Shaping a helical minibinder against a Massilia DUF6916 protein

An exposed sheet that mixes hydrophobic and polar side chains poses a double problem: a binder must cover the nonpolar surface while finding partners for the polar groups it takes out of water. The site considered here, a set of strands and adjoining loops on a DUF6916 domain-containing protein from an unclassified Massilia, was of this kind.

The target sequence, possibly a single domain of the protein, was: MSILISAFTLAGFSAHLGSAFTLNGSDGLALTLAEAESLPGQAPGASSFSLIFRGPAHALLEQATHTLAHPAMGLLSLFLVPVGREADGVHYQAIFN

The starting minibinder, 83 residues long, was: MKRRLLRRLYRILERLAEEVDDYSDDLARRLFRAAANTARQIEENPDRVDANAISYLASAQQYVEDNEDARALLEEVIRALRQ

This is the structural model for those sequences.
């Protein structure tokens, strides 16, 4: 049996744009995956990408690593950084390198 | 790490994010915002730096190649965090 350290890819997340990722250990606070975009690689062969999650306008998450659950993708630990507060919600960025 | 250096860094990144908002790409704006907020968090809590913090600073490096002050500040902060 092979254990993958990380299999989360830009293509994988892009398949779930618009879907909800639920914070683990809370009352089911949901973040919507709003954007997934590639970033220039930092090393030869590296694939880096950026995700933007949108959460409720009135609930600002701490800038920290959070565990999110998704029905198809399972549990994810993502460092979420608030990058904007808009009328439609707070936007958070997560970066994969 | 010197807090003064981190304050200079997040201030210049915040300014760069504002400049992007006027002229171009939402991705670059968000990268500058995320890097600025990460530098601010490090300045406020230097003993509790998240292991992923360098990734956010490094992602902004590629967008500041033409801004010598921002590039130098980012390089210095990243180097210090890697020690």
């Amino acid at each position: 049996m092979s254990i993958l350290i990380s299999a989360f890819t830009l293509a994988g997340f892009s398949a779930h744009l618009g879907s909800a990722f639920t914070l683990n250990g809370s009352d089911g606070l949901a973040l919507t995956l709003a954007e997934a975009e590639s970033l220039p690689g930092q090393a030869p062969g590296a694939s880096s990408f950026s995700l933007i999650f949108r959460g409720p306008a009135h609930a600002l998450l701490e800038q920290a690593t959070h565990t999110l659950a998704h029905p198809a993708m399972g549990l994810l630990s993502l460092f979420l950084v608030p990058v904007g507060r808009e009328a439609d919600g707070v936007h958070y960025q997560a970066i994969f390198n | 790490m010197k807090r003064r250096l981190l304050r200079r860094l997040y201030r210049i990144l915040e300014r760069l994010a504002e400049e992007v908002d006027d002229y171009s790409d939402d991705l670059a704006r968000r990268l500058f915002r995320a890097a600025a907020n990460t530098a601010r968090q490090i300045e406020e809590n230097p003993d509790r730096v998240d292991a992923n913090a360098i990734s956010y600073l490094a992602s902004a490096q590629q967008y500041v190649e033409d801004n010598e002050d921002a590039r130098a500040l980012l390089e210095e902060v990243i180097r210090a965090l890697r020690q």

All structures and outcomes below came from a structure prediction model, not from measurement, and real binding may differ.

The binder initially presented its second and third helices to the target's hydrophobic Phe79, Val81, Val83 and Ile95, with polar contacts to surrounding target residues including Glu35, Gln63 and Thr65. Each candidate was made from the best design so far, called the reference, and compared with it. All swaps were in the binder.

1. Leu31→Phe, in the second helix, greatly reduced predicted binding. The leucine had rested against target Leu39, whereas the phenylalanine variant could not be placed on the target with confidence. The rigid ring may have needed more room than the position offered.

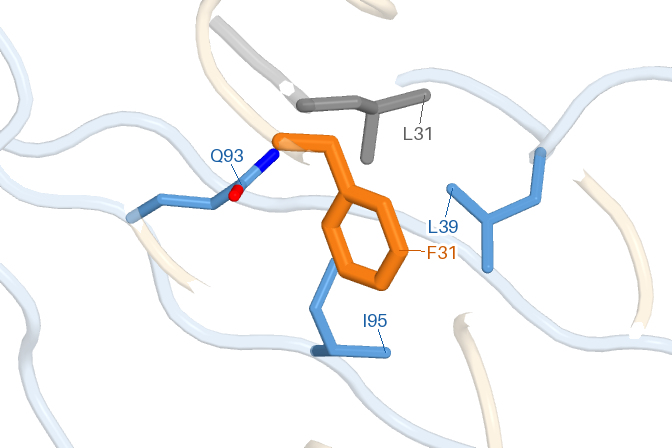
Leu31→Phe is shown with the old side chain in gray, the new one in orange, and target Leu39, Gln93 and Ile95 in blue. Each close-up shows one of several predicted models, with close polar atoms joined by dashes; the text goes by what most predictions agree on, which may be fewer bonds.

2. Leu31→Trp also scored far below the reference. With a still larger ring replacing the leucine beside target Leu39, no reliable arrangement emerged, again suggesting crowding.

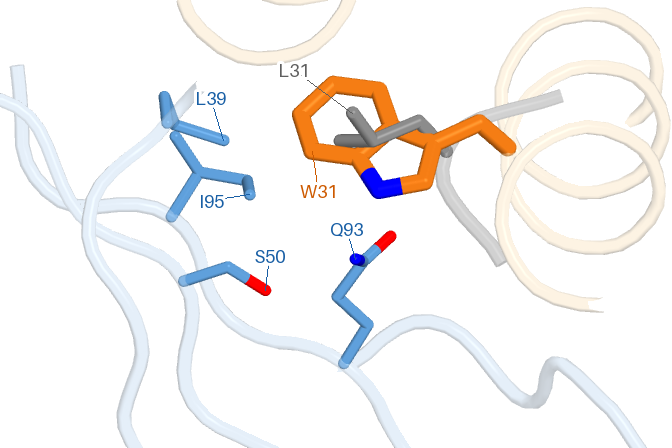
Leu31→Trp is shown near target Leu39, Ser50, Gln93 and Ile95.

3. Asn37→Asp, in the second helix, was expected to hurt badly. Asn37 had hydrogen-bonded to the backbone of target Pro82 and, through its own backbone, to target Gln63; after the swap, the binding mode was uncertain. A proline backbone offers only a carbonyl acceptor, so exchanging an amide donor for a carboxylate probably left two acceptors facing each other.

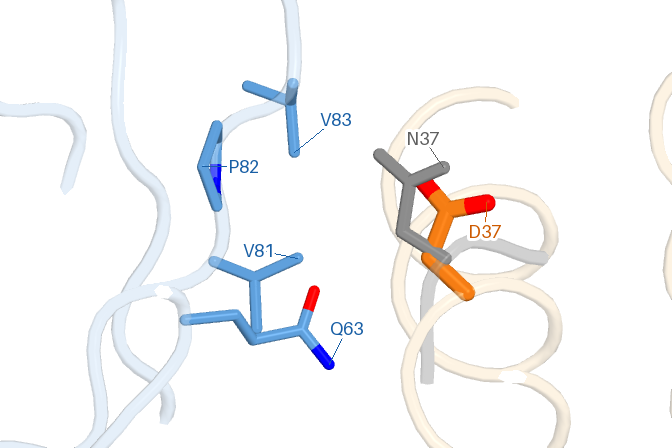
Asn37→Asp appears beside target Gln63, Val81, Pro82 and Val83.

4. Leu27→Ile with Tyr63→Phe reduced predicted binding. In the second helix, residue 27 shifted from target Leu39 to Glu37, while in the third, Phe63 settled against target Pro40, which the tyrosine had only grazed. Trading a hydrophobic neighbor for a charged one may have outweighed this and other new contacts, but neither swap was tested alone.

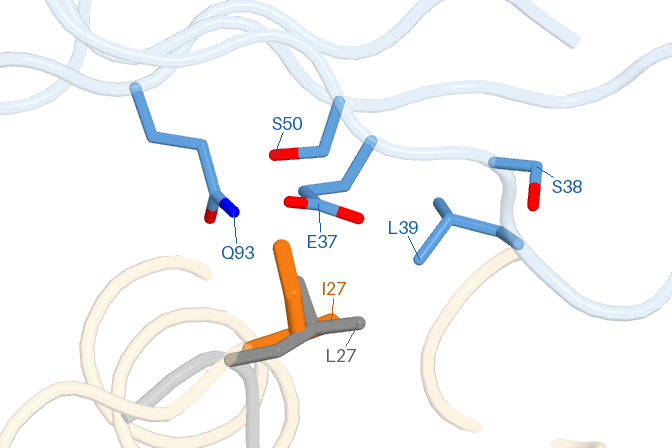
Leu27→Ile is drawn with target Glu37, Ser38 and Leu39 among its neighbors.

5. Gln41→Gly with Asp50→Arg scored far below the reference, which was still the starting design. Gln41, in the second helix, had hydrogen-bonded to the backbone and side chain of target Gln63. Asp50, in the following loop, had bonded to target Thr65 and lain against Phe79. The candidate had no dependable placement, and either the missing amide or the reversed charge could have been responsible.

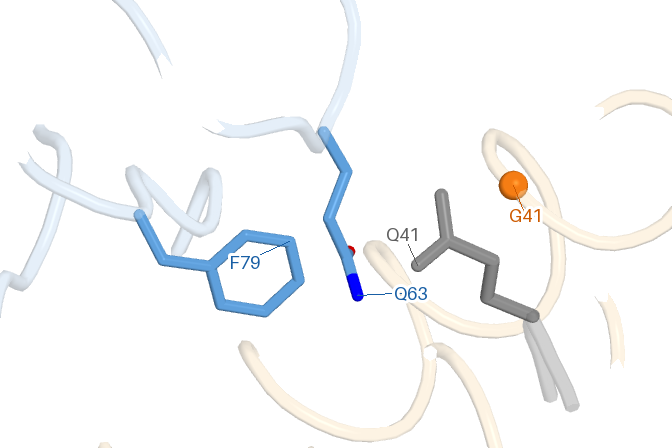
Gln41→Gly is shown near target Gln63 and Phe79, with the variant superimposed on the earlier design's pose.

6. Ala34→Gly improved predicted binding, and the candidate became the reference. This second-helix alanine had pressed against target Val81 and Gln93, whereas glycine only skimmed Val81 and Val83. Binder Asp50 and Asn52 gained hydrogen bonds to target Thr65, and binder Ala53 met Phe79, although binder Leu31, Ser55 and Tyr56 gave up some contacts. Glycine usually costs helix stability, but removing the methyl group may have let the binder settle more favorably on the sheet.

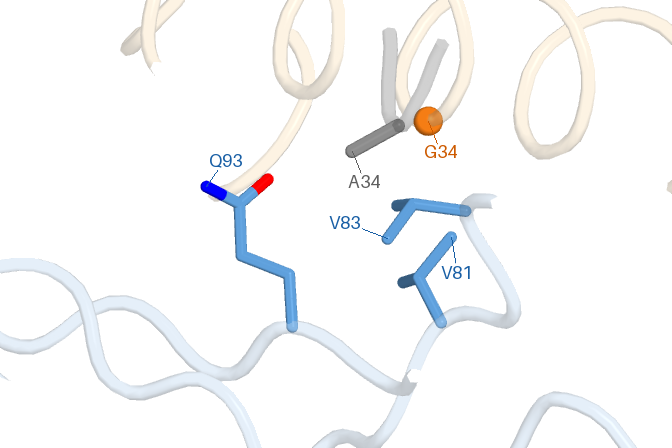
Ala34→Gly is shown opposite target Val81, Val83 and Gln93.

7. With Leu31→Pro and Ala53→Asp, predicted binding fell sharply. Leu31 had lightly touched target Gln93 and Ile95, and Ala53, in the third helix, had rested on target Phe79. The new complex could not be modelled reliably. Proline disrupts helical hydrogen bonding and aspartate is costly to bury against a nonpolar ring, so either swap was a plausible cause.

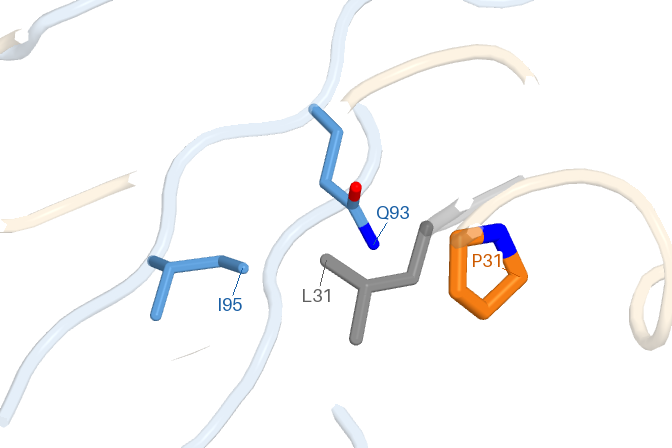
Leu31→Pro appears near target Gln93 and Ile95, with the variant overlaid on the earlier design's pose.

8. Arg30→Asn with Asn37→Asp scored far below the reference. Arg30, in the second helix, had formed a salt bridge with target Glu35 and lain across Ile52 and Val83; asparagine kept only Val83. Asp37 bonded to target Gln63 instead of the Pro82 backbone, and binder Gln41 and Asp50 each lost hydrogen bonding. Given candidate 3, the aspartate could have accounted for much of the decline.

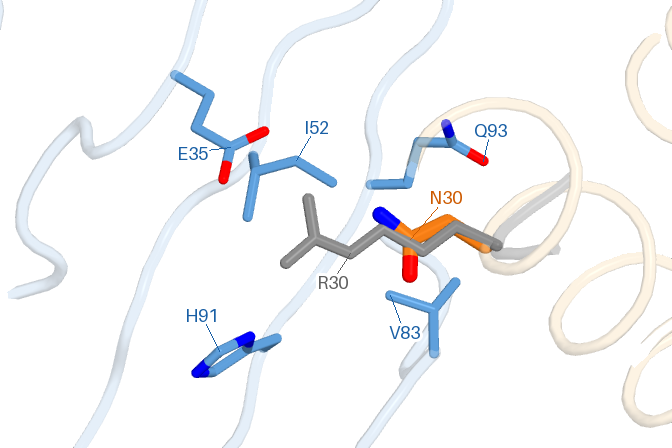
Arg30→Asn is drawn among target Glu35, Ile52, Val83, His91 and Gln93.

9. Asp26→Arg with Gln62→Pro was expected to help, and both swaps joined Gly34 in the reference. Asp26, in the second helix, had made no lasting contact, while arginine just reached target Glu35. In the third helix, residue 62 moved from target Gln42 to Pro40. A better charge match and nonpolar contact between proline rings were both reasonable explanations, but their contributions could not be separated.

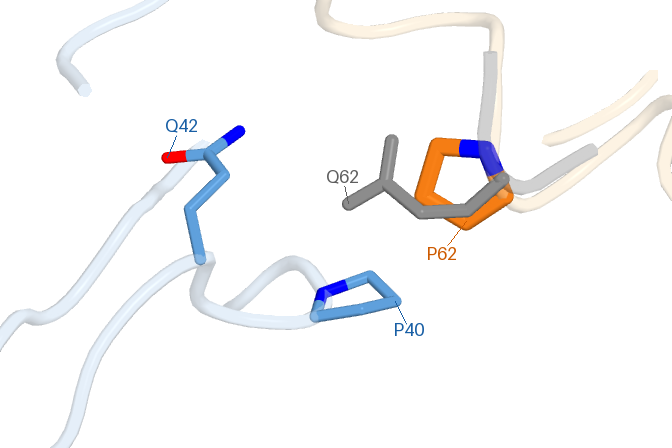
Gln62→Pro is shown beside target Pro40 and Gln42.

10. Tyr56→Trp, in the third helix, reduced predicted binding. Both rings lay against target Phe79, Val81, Gln93 and Ile95, but only tyrosine hydrogen-bonded to Gln93. Its hydroxyl apparently suited this partly polar patch better than extra aromatic surface did.

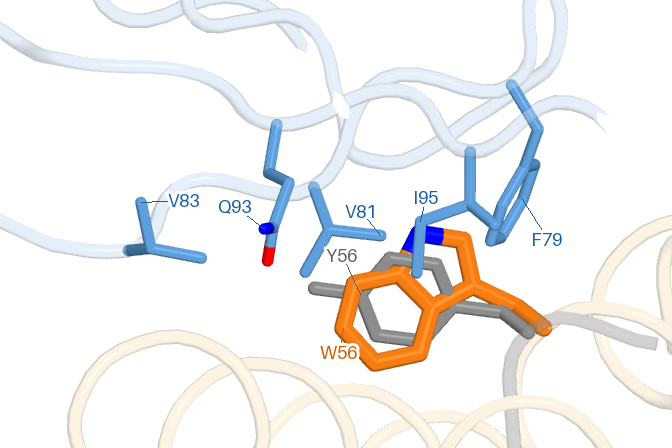
Tyr56→Trp appears over target Phe79, Val81, Val83, Gln93 and Ile95.

11. Leu31→Ala left predicted binding essentially unchanged and was not kept. The leucine had by now only brushed target Leu39, Gln93 and Ile95. Alanine made no persistent contact, and binder Gln41 lost a hydrogen bond to target Gln63. The earlier setbacks at position 31 therefore probably reflected what was introduced more than the loss of leucine.

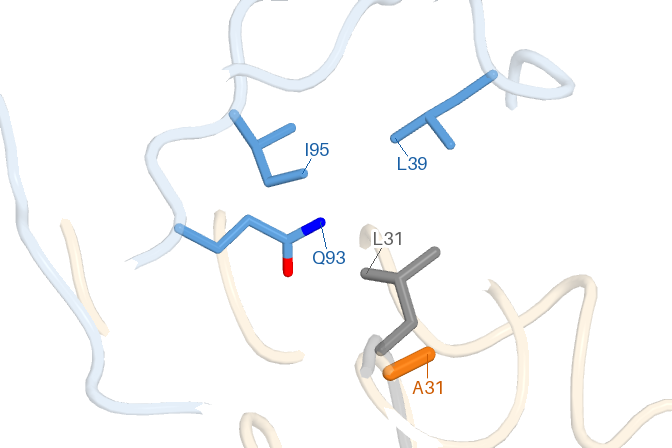
Leu31→Ala is shown near target Leu39, Gln93 and Ile95.

12. Arg30→Val scored about level with the reference, which was retained. Valine gave up the contacts with target Glu35 and Ile52, kept Val83 and added Gln93. Meanwhile binder Arg26 took over the salt bridge to Glu35, which may have masked the loss.

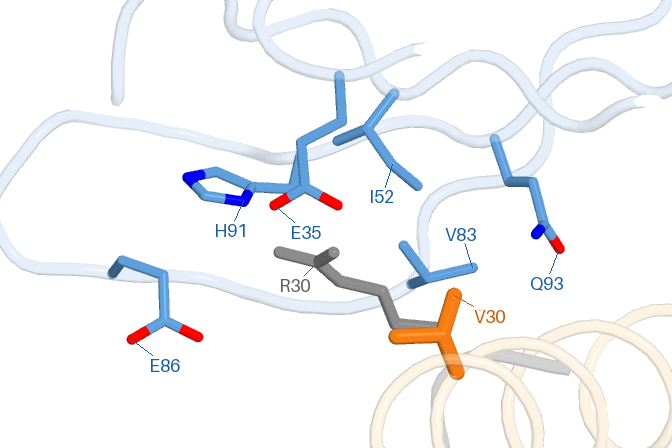
Arg30→Val is drawn with target Glu35, Ile52, Val83 and Gln93 among its neighbors.

13. Thr38→Val, in the second helix, improved predicted binding and was carried into the reference. Threonine had hydrogen-bonded to target Gln63; valine, similar in shape but with a methyl replacing the hydroxyl, nestled against target Phe79 and Val81. The backbone of binder Asn37 regained its bond to Gln63, while binder Ala53 left Phe79. Covering the hydrophobic patch seemed to be worth more than the hydroxyl's bond.

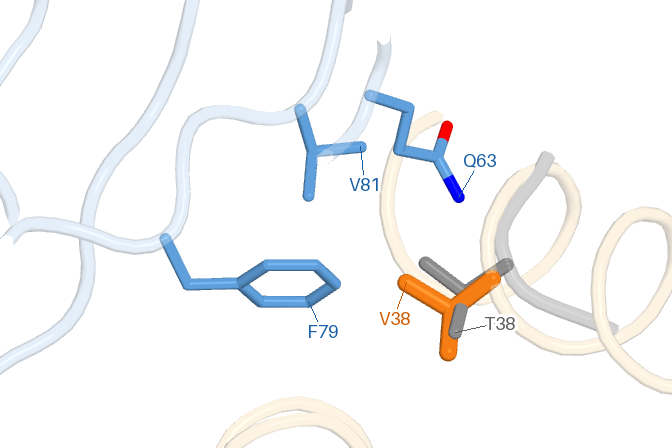
Thr38→Val is shown with target Gln63, Phe79 and Val81.

14. Val38→Thr with Asp50→Met was expected to hurt severely. Residue 38 returned from the hydrophobic patch to target Gln63. Methionine scarcely reached target Thr65, whose backbone and side chain had both bonded to the aspartate, and binder Asn37, Gln41 and Ser55 also lost hydrogen bonds. The reversion undid the previous gain, and losing the loop's polar anchor probably added to the cost.

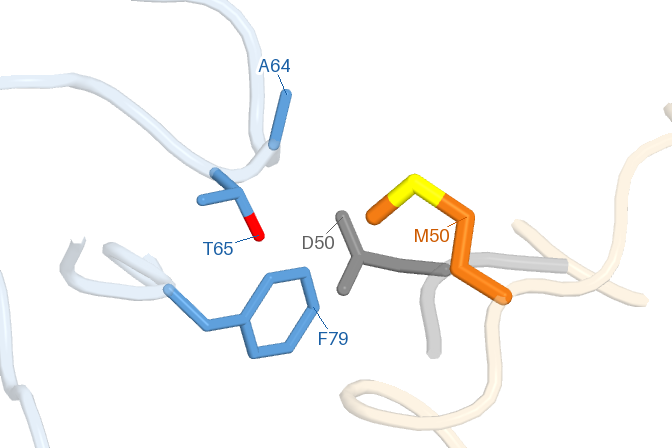
Asp50→Met appears beside target Ala64, Thr65 and Phe79.

15. Gly34→Ala with Gln41→Glu scored below the reference. Alanine restored firm contact with target Val81, but binder Val38 lost both Val81 and Phe79, as though the methyl propped the helix away. Glutamate, lacking glutamine's amide donor, kept none of that residue's hydrogen bonds to target Gln63. Either change could have outweighed the contacts regained by binder Leu31 and Tyr56.

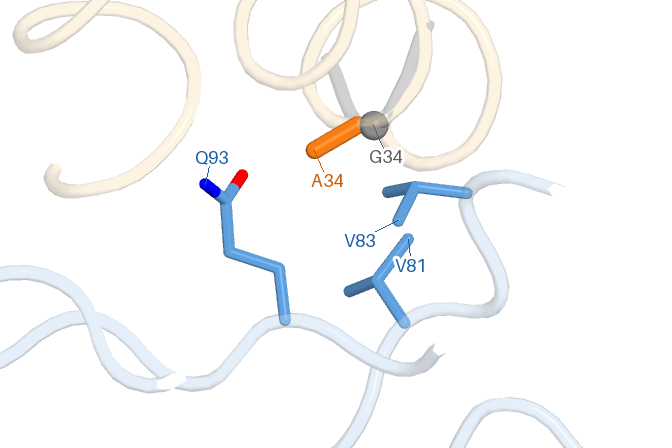
Gly34→Ala is shown opposite target Val81, Val83 and Gln93.

16. Asn37→Asp with Asp50→Ser greatly reduced predicted binding. Residue 37 went from hydrogen-bonding with target Gln63 and Pro82 to merely grazing them, and serine held none of the aspartate's contacts with target Thr65 and Phe79. Every candidate containing Asp37 had fared poorly, so the serine's share remained uncertain.

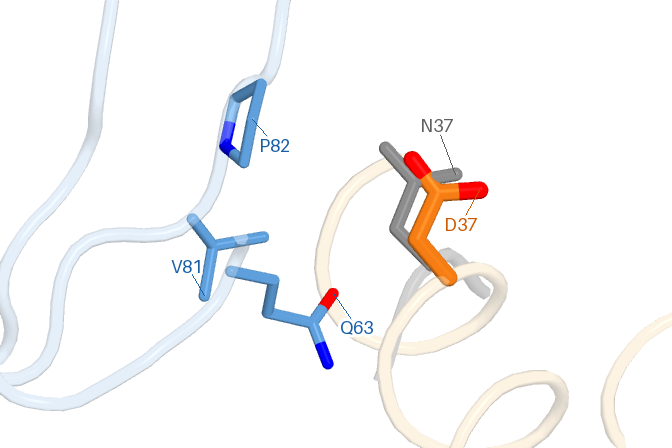
Asn37→Asp is drawn near target Gln63, Val81 and Pro82.

The best design overall was candidate 13, which carried Asp26→Arg, Ala34→Gly, Thr38→Val and Gln62→Pro. It scored far above the starting design, and its interface was predicted with confidence.

Its sequence was: MKRRLLRRLYRILERLAEEVDDYSDRLARRLFRGAANVARQIEENPDRVDANAISYLASAQPYVEDNEDARALLEEVIRALRQ

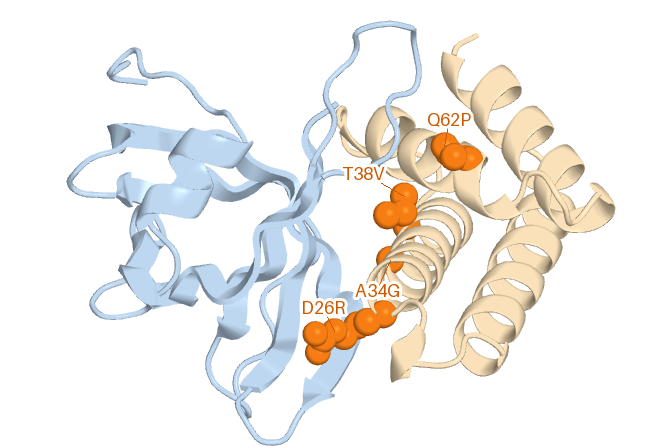
The whole final complex is shown with the target in pale blue, the binder in pale orange, and side chains that differ from the start as orange spheres.

Taken together, the predictions favored a close, mostly nonpolar fit over target Phe79 and Val81: glycine at binder position 34, valine at 38, and at 56 a tyrosine able to bond to target Gln93. Around this center they favored matched polar groups, with binder Asn37 donating to the backbone of target Pro82. Binder Gln41 facing target Gln63 and binder Asp50 facing target Thr65 also appeared valuable, although these were changed only in paired swaps. At the edges, the preferred design placed an arginine within reach of target Glu35 and a proline against target Pro40, with the gain from binder Arg26 and Pro62 established only for the pair.

The predictions argued most directly against aspartate at binder position 37, large aromatic rings at 31 and tryptophan at 56. On the weaker evidence of paired swaps, they also discouraged proline at 31 combined with aspartate at 53, and the removal of the hydrogen-bonding groups at 41 and 50.